# A nanobody against a strand of QueH

A glutamate on a β-strand of the bacterial epoxyqueuosine reductase QueH distinguished this site, offering hydrogen bonds to a nanobody through both its backbone and its side chain. All structures and binding changes described here came from computation, with nothing measured at the bench.

Target: MNKEKLLLHSCCAPCAAYIAGKLAKDFILTLFFYNPNIQPKYEYTRRLSEIKRFAKAKGIGLIEAEYDAPDWFNRTVDHAADPEKGGRCGICFSKRLEKTARFAKENNFDIWGTTLTISPHKSASVINCIGKNLEDEYNIAFLESDFKKQDGFKKSMEIARVYDFYRQDYCGCLYSQIRK

Starting nanobody, numbered sequentially along the chain: EVQLVESGGGLVQPGGSLRLSCAASGFDDFRKSTIHWVRRAPGKGEELVARIYPYDGSTYYADSVKGRFTISADISKNTAYLQMNSLRVEDTAVYYCARGPGKIYSEDVLELLDHWGQGTLVTVSS

Predicted structure:
């Protein structure tokens, strides 16, 4: 079988587990954990630990990129007061997806994608627009998706129960906690 | 061009020691690739022995070599090392240095290794 190599940006274990299950028959998957937005560092470590456990259990490749939180803050500081889904979230998505696209191109992956479209709180159209622009910029195929369809979020939560995954209650950034 | 060159193989008696070296060249940043030692014993497939991510020193060891082998890296020389102690006959193999992109956590996915050295033979025998 000549499956394409897919680099899948992943923010949490439940979402990655569901989406990896959907894509495994069509692709050779590698999970890419790049989430400088997650604070504090112990929350980052907890989420990483859960996705490591999943990746090991399934024999799926997992790559961790740098936790460059200072650079993330430098890019978002002028948008601290923005509402959710506003300019700050767009900058956050762009930074995470750009790193993924560039890494995929530089390391001979065939296609890249993201788990971000599974969240009912994130716009699939915004995320896919960013992804398609990056496809053109880096000349590397982007897997356009809306993983919340067909009850994707619900299904990811059922998988979280089965694996006893930590279930997060905020997107990861401190700005989102403050605005709760 | 990324190149990996192994050295330090040879003949050693059971209980002996060897130190393998893997000199890397052509990397954009040696620290940000995971360096692996993989071995192939006669008539057997490839086995991941150890790996290191030089940036933070994170390591992994196969159960078969834990406590006997130590992987290390000298960033200033773009070189990884495998110190092999208490060698056994079953450690006889060709040892390959191989690179994977980024900080890899996958123990069993050798297909992520995109550059391989030529291998160095280690023979453990009386």
């Amino acid at each position: 079988m000549n499956k394409e190599k897919l680099l899948l940006h992943s923010c949490c274990a439940p979402c990655a587990a569901y989406i990896a299950g959907k894509l495994a028959k069509d692709f050779i998957l590698t999970l890419f954990f790049y989430n400088p937005n997650i604070q504090p560092k112990y929350e980052y470590t907890r989420r990483l630990s859960e996705i490591k456990r999943f990746a090991k259990a399934k024999g799926i490749g997992l790559i961790e990129a740098e936790y460059d939180a200072p650079d993330w803050f430098n890019r978002t500081v002028d948008h601290a007061a923005d509402p959710e889904k506003g300019g700050r979230c767009g900058i956050c998505f762009s930074k995470r997806l750009e790193k993924t696209a560039r890494f995929a191109k530089e390391n001979n992956f065939d296609i890249w994608g993201t788990t971000l479209t599974i969240s009912p709180h994130k716009s699939a159209s915004v995320i896919n627009c960013i992804g398609k622009n990056l496809e053109d910029e880096y000349n590397i195929a982007f897997l356009e998706s809306d993983f919340k369809k067909q009850d994707g979020f619900k299904k990811s939560m059922e998988i979280a129960r089965v694996y006893d995954f930590y279930r997060q209650d905020y997107c990861g950034c401190l700005y989102s906690q403050i605005r709760k | 061009e990324v190149q990996l060159v192994e050295s330090g193989g040879g003949l050693v008696q059971p209980g002996g020691s060897l130190r393998l070296s893997c000199a890397a060249s052509g990397f954009d940043d040696f620290r940000k690739s995971t360096i692996h030692w993989v071995r192939r014993a006669p008539g057997k497939g490839e086995e991941l022995v150890a790996r290191i991510y030089p940036y933070d020193g994170s390591t992994y060891y196969a159960d078969s070599v834990k406590g006997r082998f130590t992987i290390s890296a000298d960033i200033s020389k773009n070189t990884a090392y495998l110190q092999m102690n208490s060698l056994r006959v079953e450690d006889t193999a060709v040892y390959y240095c191989a690179r994977g992109p980024g900080k890899i956590y996958s123990e069993d996915v050798l297909e992520l290794l995109d550059h391989w050295g030529q291998g160095t033979l280690v023979t453990v025998s009386s």

That glutamate was target E64. In the binder's CDR3, K103 paired backbone to backbone with it, and Y105 did the same with target L62. Binder S106, P101 and L112 made flanking contacts, while K32 in CDR1 formed a salt bridge with target E66.

## The flank at target T30

The first mutant, L112G, was predicted to bind far less strongly than the start. The leucine had rested against target T30, and without it the nanobody could not be placed reliably. Glycine probably both removed that packing and loosened the loop. The start remained the working design.

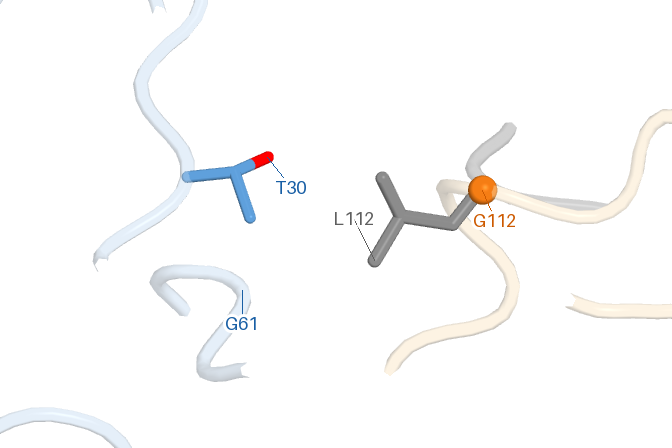
L112G laid onto the earlier pose, with the old side chain gray, the new residue orange, and target T30 and G61 blue. Only one of the repeated predictions is pictured each time, with dashes for its possible hydrogen bonds; the text follows the consensus of the predictions, so the two can differ.

## Along the strand from target G61 to E64

With I104P in place, the binder was expected to bind far worse. The isoleucine had only grazed target L62 and I63, yet the mutant had no dependable pose. Position 104 lay between the two backbone-paired binder residues, where proline could have distorted the extended chain. Isoleucine stayed.

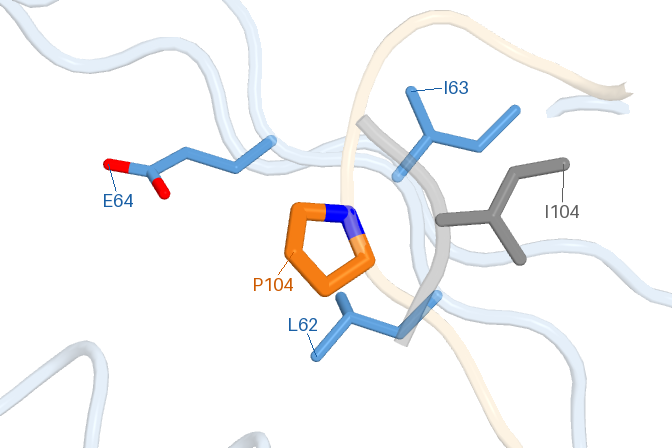
I104P laid onto the earlier pose, beside target L62, I63 and E64.

The modelled consequence of S106R for complex formation was a large loss, and it was dropped. Serine had hydrogen-bonded to the backbone of target I60 and L62, whereas arginine gave no convincing complex. So close to the target's main chain, there was probably little room for a long side chain.

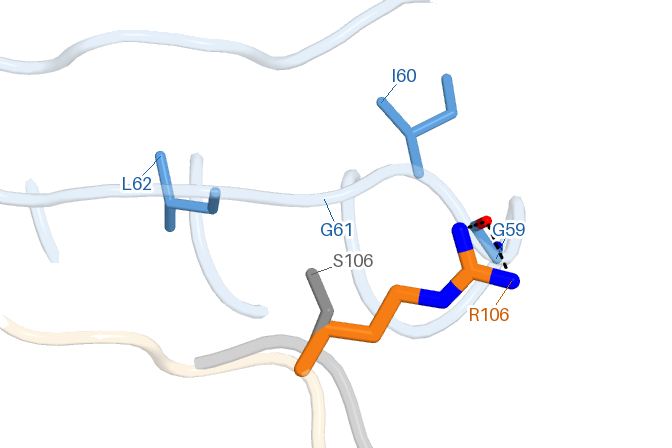
S106R beside target G59, I60, G61 and L62.

K103R sharply reduced predicted target engagement and was also set aside. The lysine's backbone bond to target E64 gave way to an uncertain placement of the whole binder. Arginine retains both the backbone and the charge, so the contacts did not explain this result.

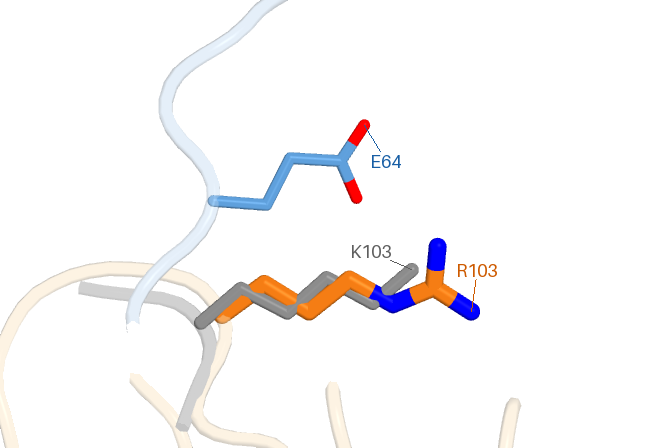
K103R beside target E64.

The computed binding outlook for K103E was strongly negative. Again no trustworthy pose replaced the pairing with target E64. Repulsion from target E64 and E66 may have contributed, but given the arginine result, lysine's shape seemed to matter beyond its charge. Lysine was retained.

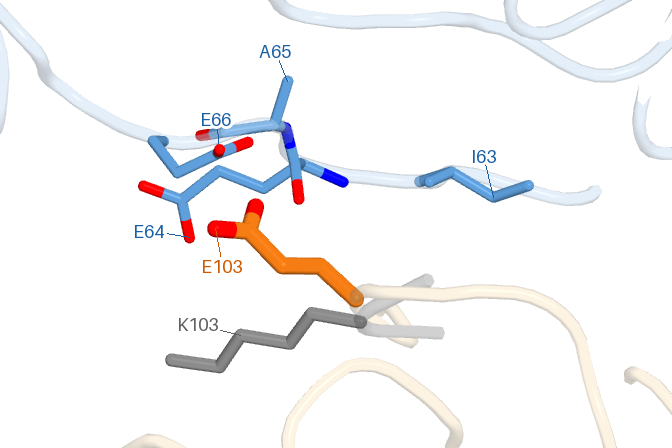
K103E laid onto the earlier pose, near target I63, E64, A65 and E66.

## The neighbouring strand at target I28

Against the target, the E111Y mutant was predicted to perform better than the working design. Glutamate had merely brushed target I28, while tyrosine lay against it and hydrogen-bonded to target T30. Binder L112 also gained contact with target F109. A ring tipped with a hydroxyl plausibly suited this partly greasy, partly polar patch. E111Y was carried forward.

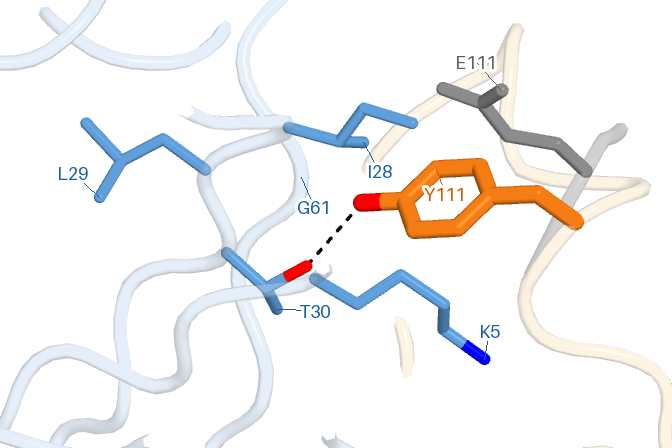
E111Y among target K5, I28, L29, T30 and G61.

## Around target L62 and the G59 loop

Edited by S106D, the new working design was expected to bind far less strongly, so serine stayed. It had sat against target G61 while bonding to the backbone of target I60 and L62, but aspartate left the complex poorly defined. A carboxylate cannot donate hydrogen bonds to backbone carbonyls. Together with S106R, this suggested a need for a small, neutral donor.

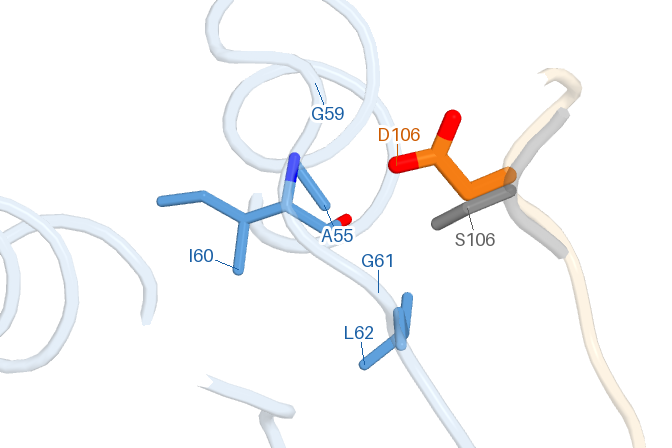
S106D near target A55 and G59 through L62.

With Y105L in place, the binder was modelled to bind far better. Tyrosine had contacted target K52, L62 and E64 and hydrogen-bonded to E64. Leucine gave up that bond but reached target L48, keeping the packing on L62 and E64 and the backbone pairing. A compact aliphatic group probably seated better between helix and strand.

Elsewhere, binder K103 gained a salt bridge to target E64, and binder S106 and E107 settled against target L62 and K56, respectively. Hydrogen bonds from binder S106 to target I60 and binder Y111 to target T30 were lost. Y105L joined the working design.

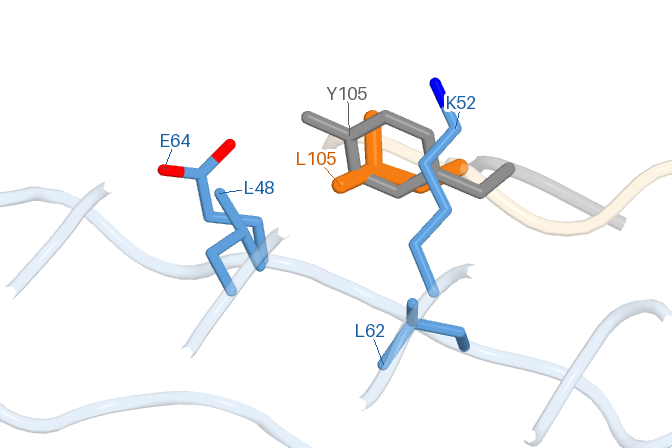
Y105L among target L48, K52, L62 and E64.

D108N brought a predicted gain in complex formation and was kept too. Aspartate had made no lasting contact, whereas asparagine lay against target G59 and hydrogen-bonded to its backbone, presumably because an amide can act as a donor. Binder Y111 recovered its bond to target T30, although binder V109 lost contact with target G59 and G61, and binder L112 with G61.

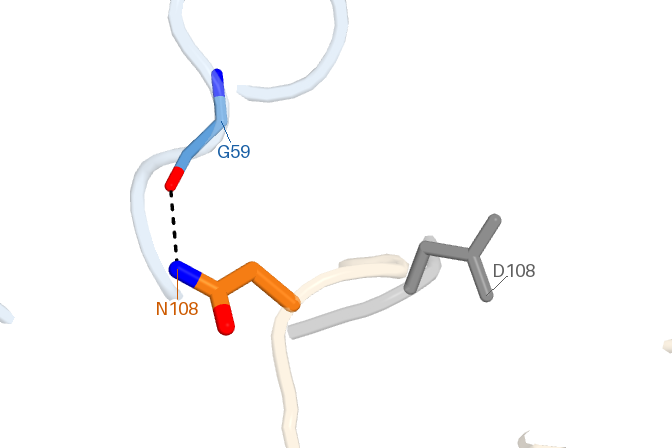
D108N beside target G59.

## Both faces of the central strand

The computed effect of G102I on target engagement was a large reduction. Glycine had scarcely met target I63 and F103. Isoleucine pressed on both, plus target E64 and A65, and binder I104 gained packing on I63. However, binder P101, N108 and L112 lost their packing on target N107, G59 and T30, respectively. The added bulk may have levered the loop off its other supports, and glycine stayed.

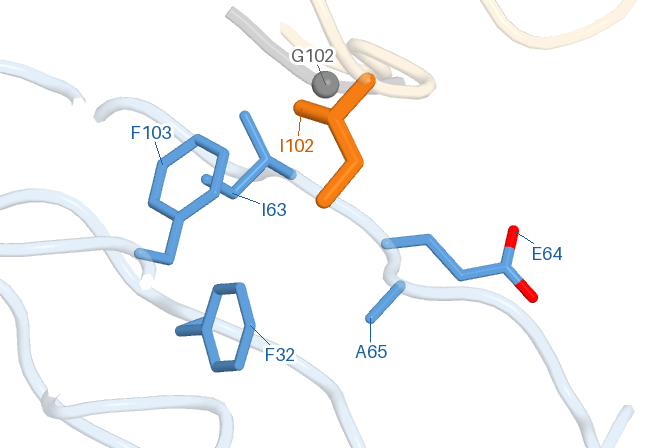
G102I among target F32, I63, E64, A65 and F103.

For L105K, the predicted binding outlook was much poorer, and leucine remained. In the working design it nestled among target L48, K52, L62 and E64, while lysine yielded no reliable pose. Burying a charge beside two leucines and another lysine was probably too costly.

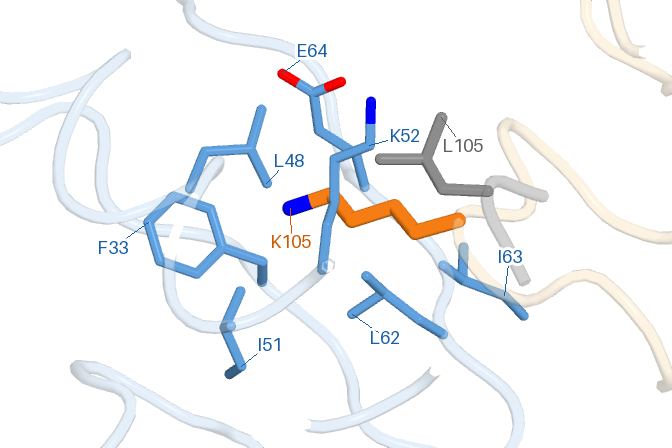
L105K laid onto the earlier pose, near target F33, L48, K52, L62 and E64.

The I104W mutant performed far worse than the working design in the prediction and was discarded. Where isoleucine had made only glancing contact, tryptophan leaned on target T30, G61 and I63, and binder S106 regained its bond to target I60. But binder L105, S106 and E107 lost their packing on target L48, L62 and K56, respectively, as though the large ring had tipped the loop away from the helix.

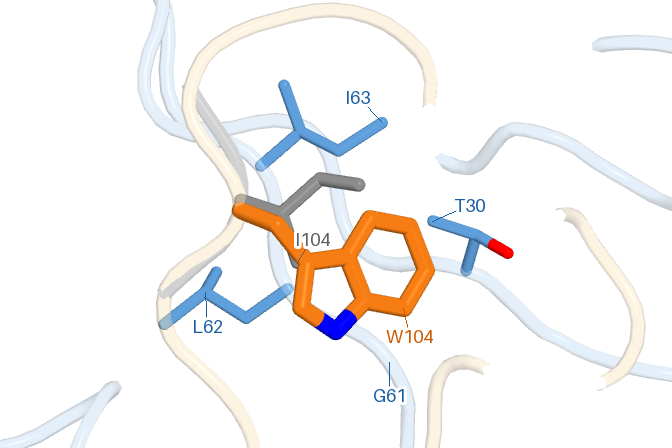
I104W against target T30, G61, L62 and I63.

## The rims at target G59 and N107

Edited by N108T, the binder was expected to bind about as strongly, and asparagine stayed. Threonine reproduced the packing and backbone hydrogen bond at target G59, and binder Y111 added contact with target G61. Either neutral donor seemed able to do what aspartate had not.

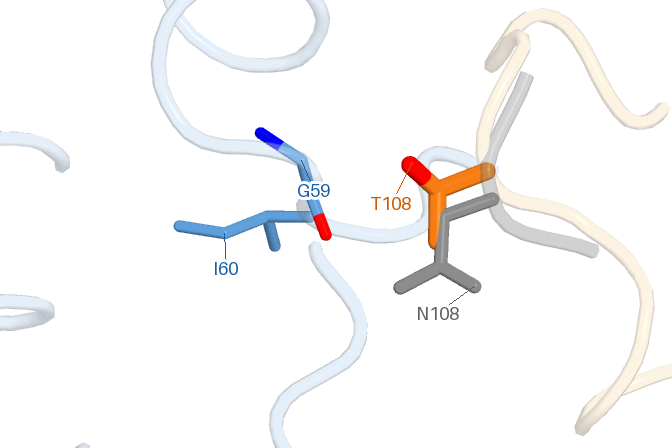
N108T beside target G59 and I60.

With R99M at the base of CDR3, predicted binding was worse, so arginine was kept. It had only skimmed target N107, and methionine made no persistent contact. Binder V109 gained packing on target G61, but binder N108 let go of target G59 and binder Y111 lost its bond to target T30. Arginine may therefore have helped indirectly, by shaping the loop.

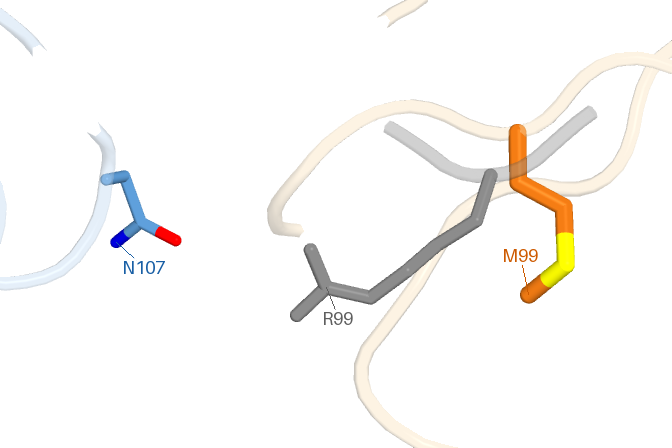
R99M near target N107.

The modelled consequence of P101Q was a loss in complex formation, and it was not adopted. Proline had touched both target F103 and N107, while glutamine held only N107. Proline's rigid, nonpolar ring was probably the better partner for the phenylalanine.

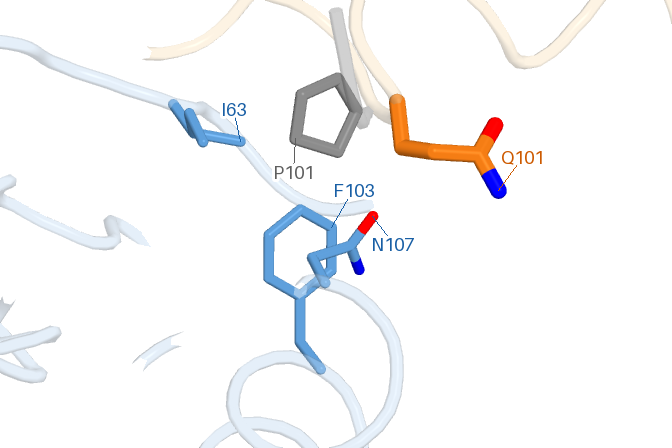
P101Q near target I63, F103 and N107.

## The whole interface

The best design combined E111Y, Y105L and D108N. It had a confidently modelled interface and was predicted to bind far better than the start.

Final nanobody: EVQLVESGGGLVQPGGSLRLSCAASGFDDFRKSTIHWVRRAPGKGEELVARIYPYDGSTYYADSVKGRFTISADISKNTAYLQMNSLRVEDTAVYYCARGPGKILSENVLYLLDHWGQGTLVTVSS

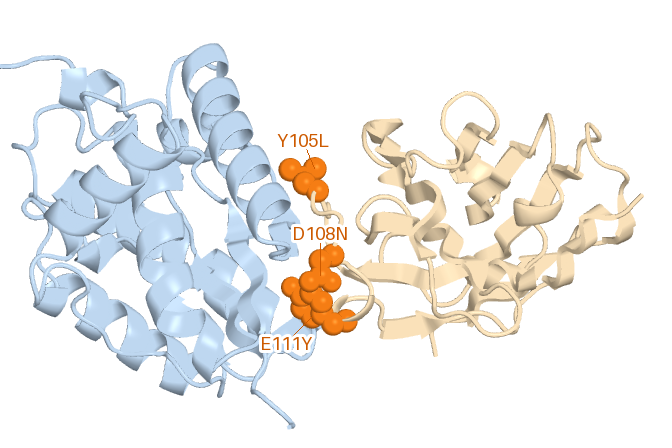
The final complex, with the target pale blue, the binder pale orange, and side chains that differ from the start as orange spheres.

The predictions favored a CDR3 paired along the target strand, with binder positions 103 and 105 bonded to the backbone of target E64 and L62. The preferred binder side chains were lysine at 103 for the salt bridge, compact hydrophobic leucine at 105, small serine at 106, a neutral donor at 108 and tyrosine at 111. Binder P101 and L112 supplied nonpolar packing, binder E107 formed a salt bridge with target K56, and binder R99 was best retained.

They disfavored charge at binder positions 105 or 106, arginine or glutamate at 103, bulk at 102, proline or tryptophan at 104, and glycine at 112. Extra local contact was no advantage when other parts of the loop lost their hold.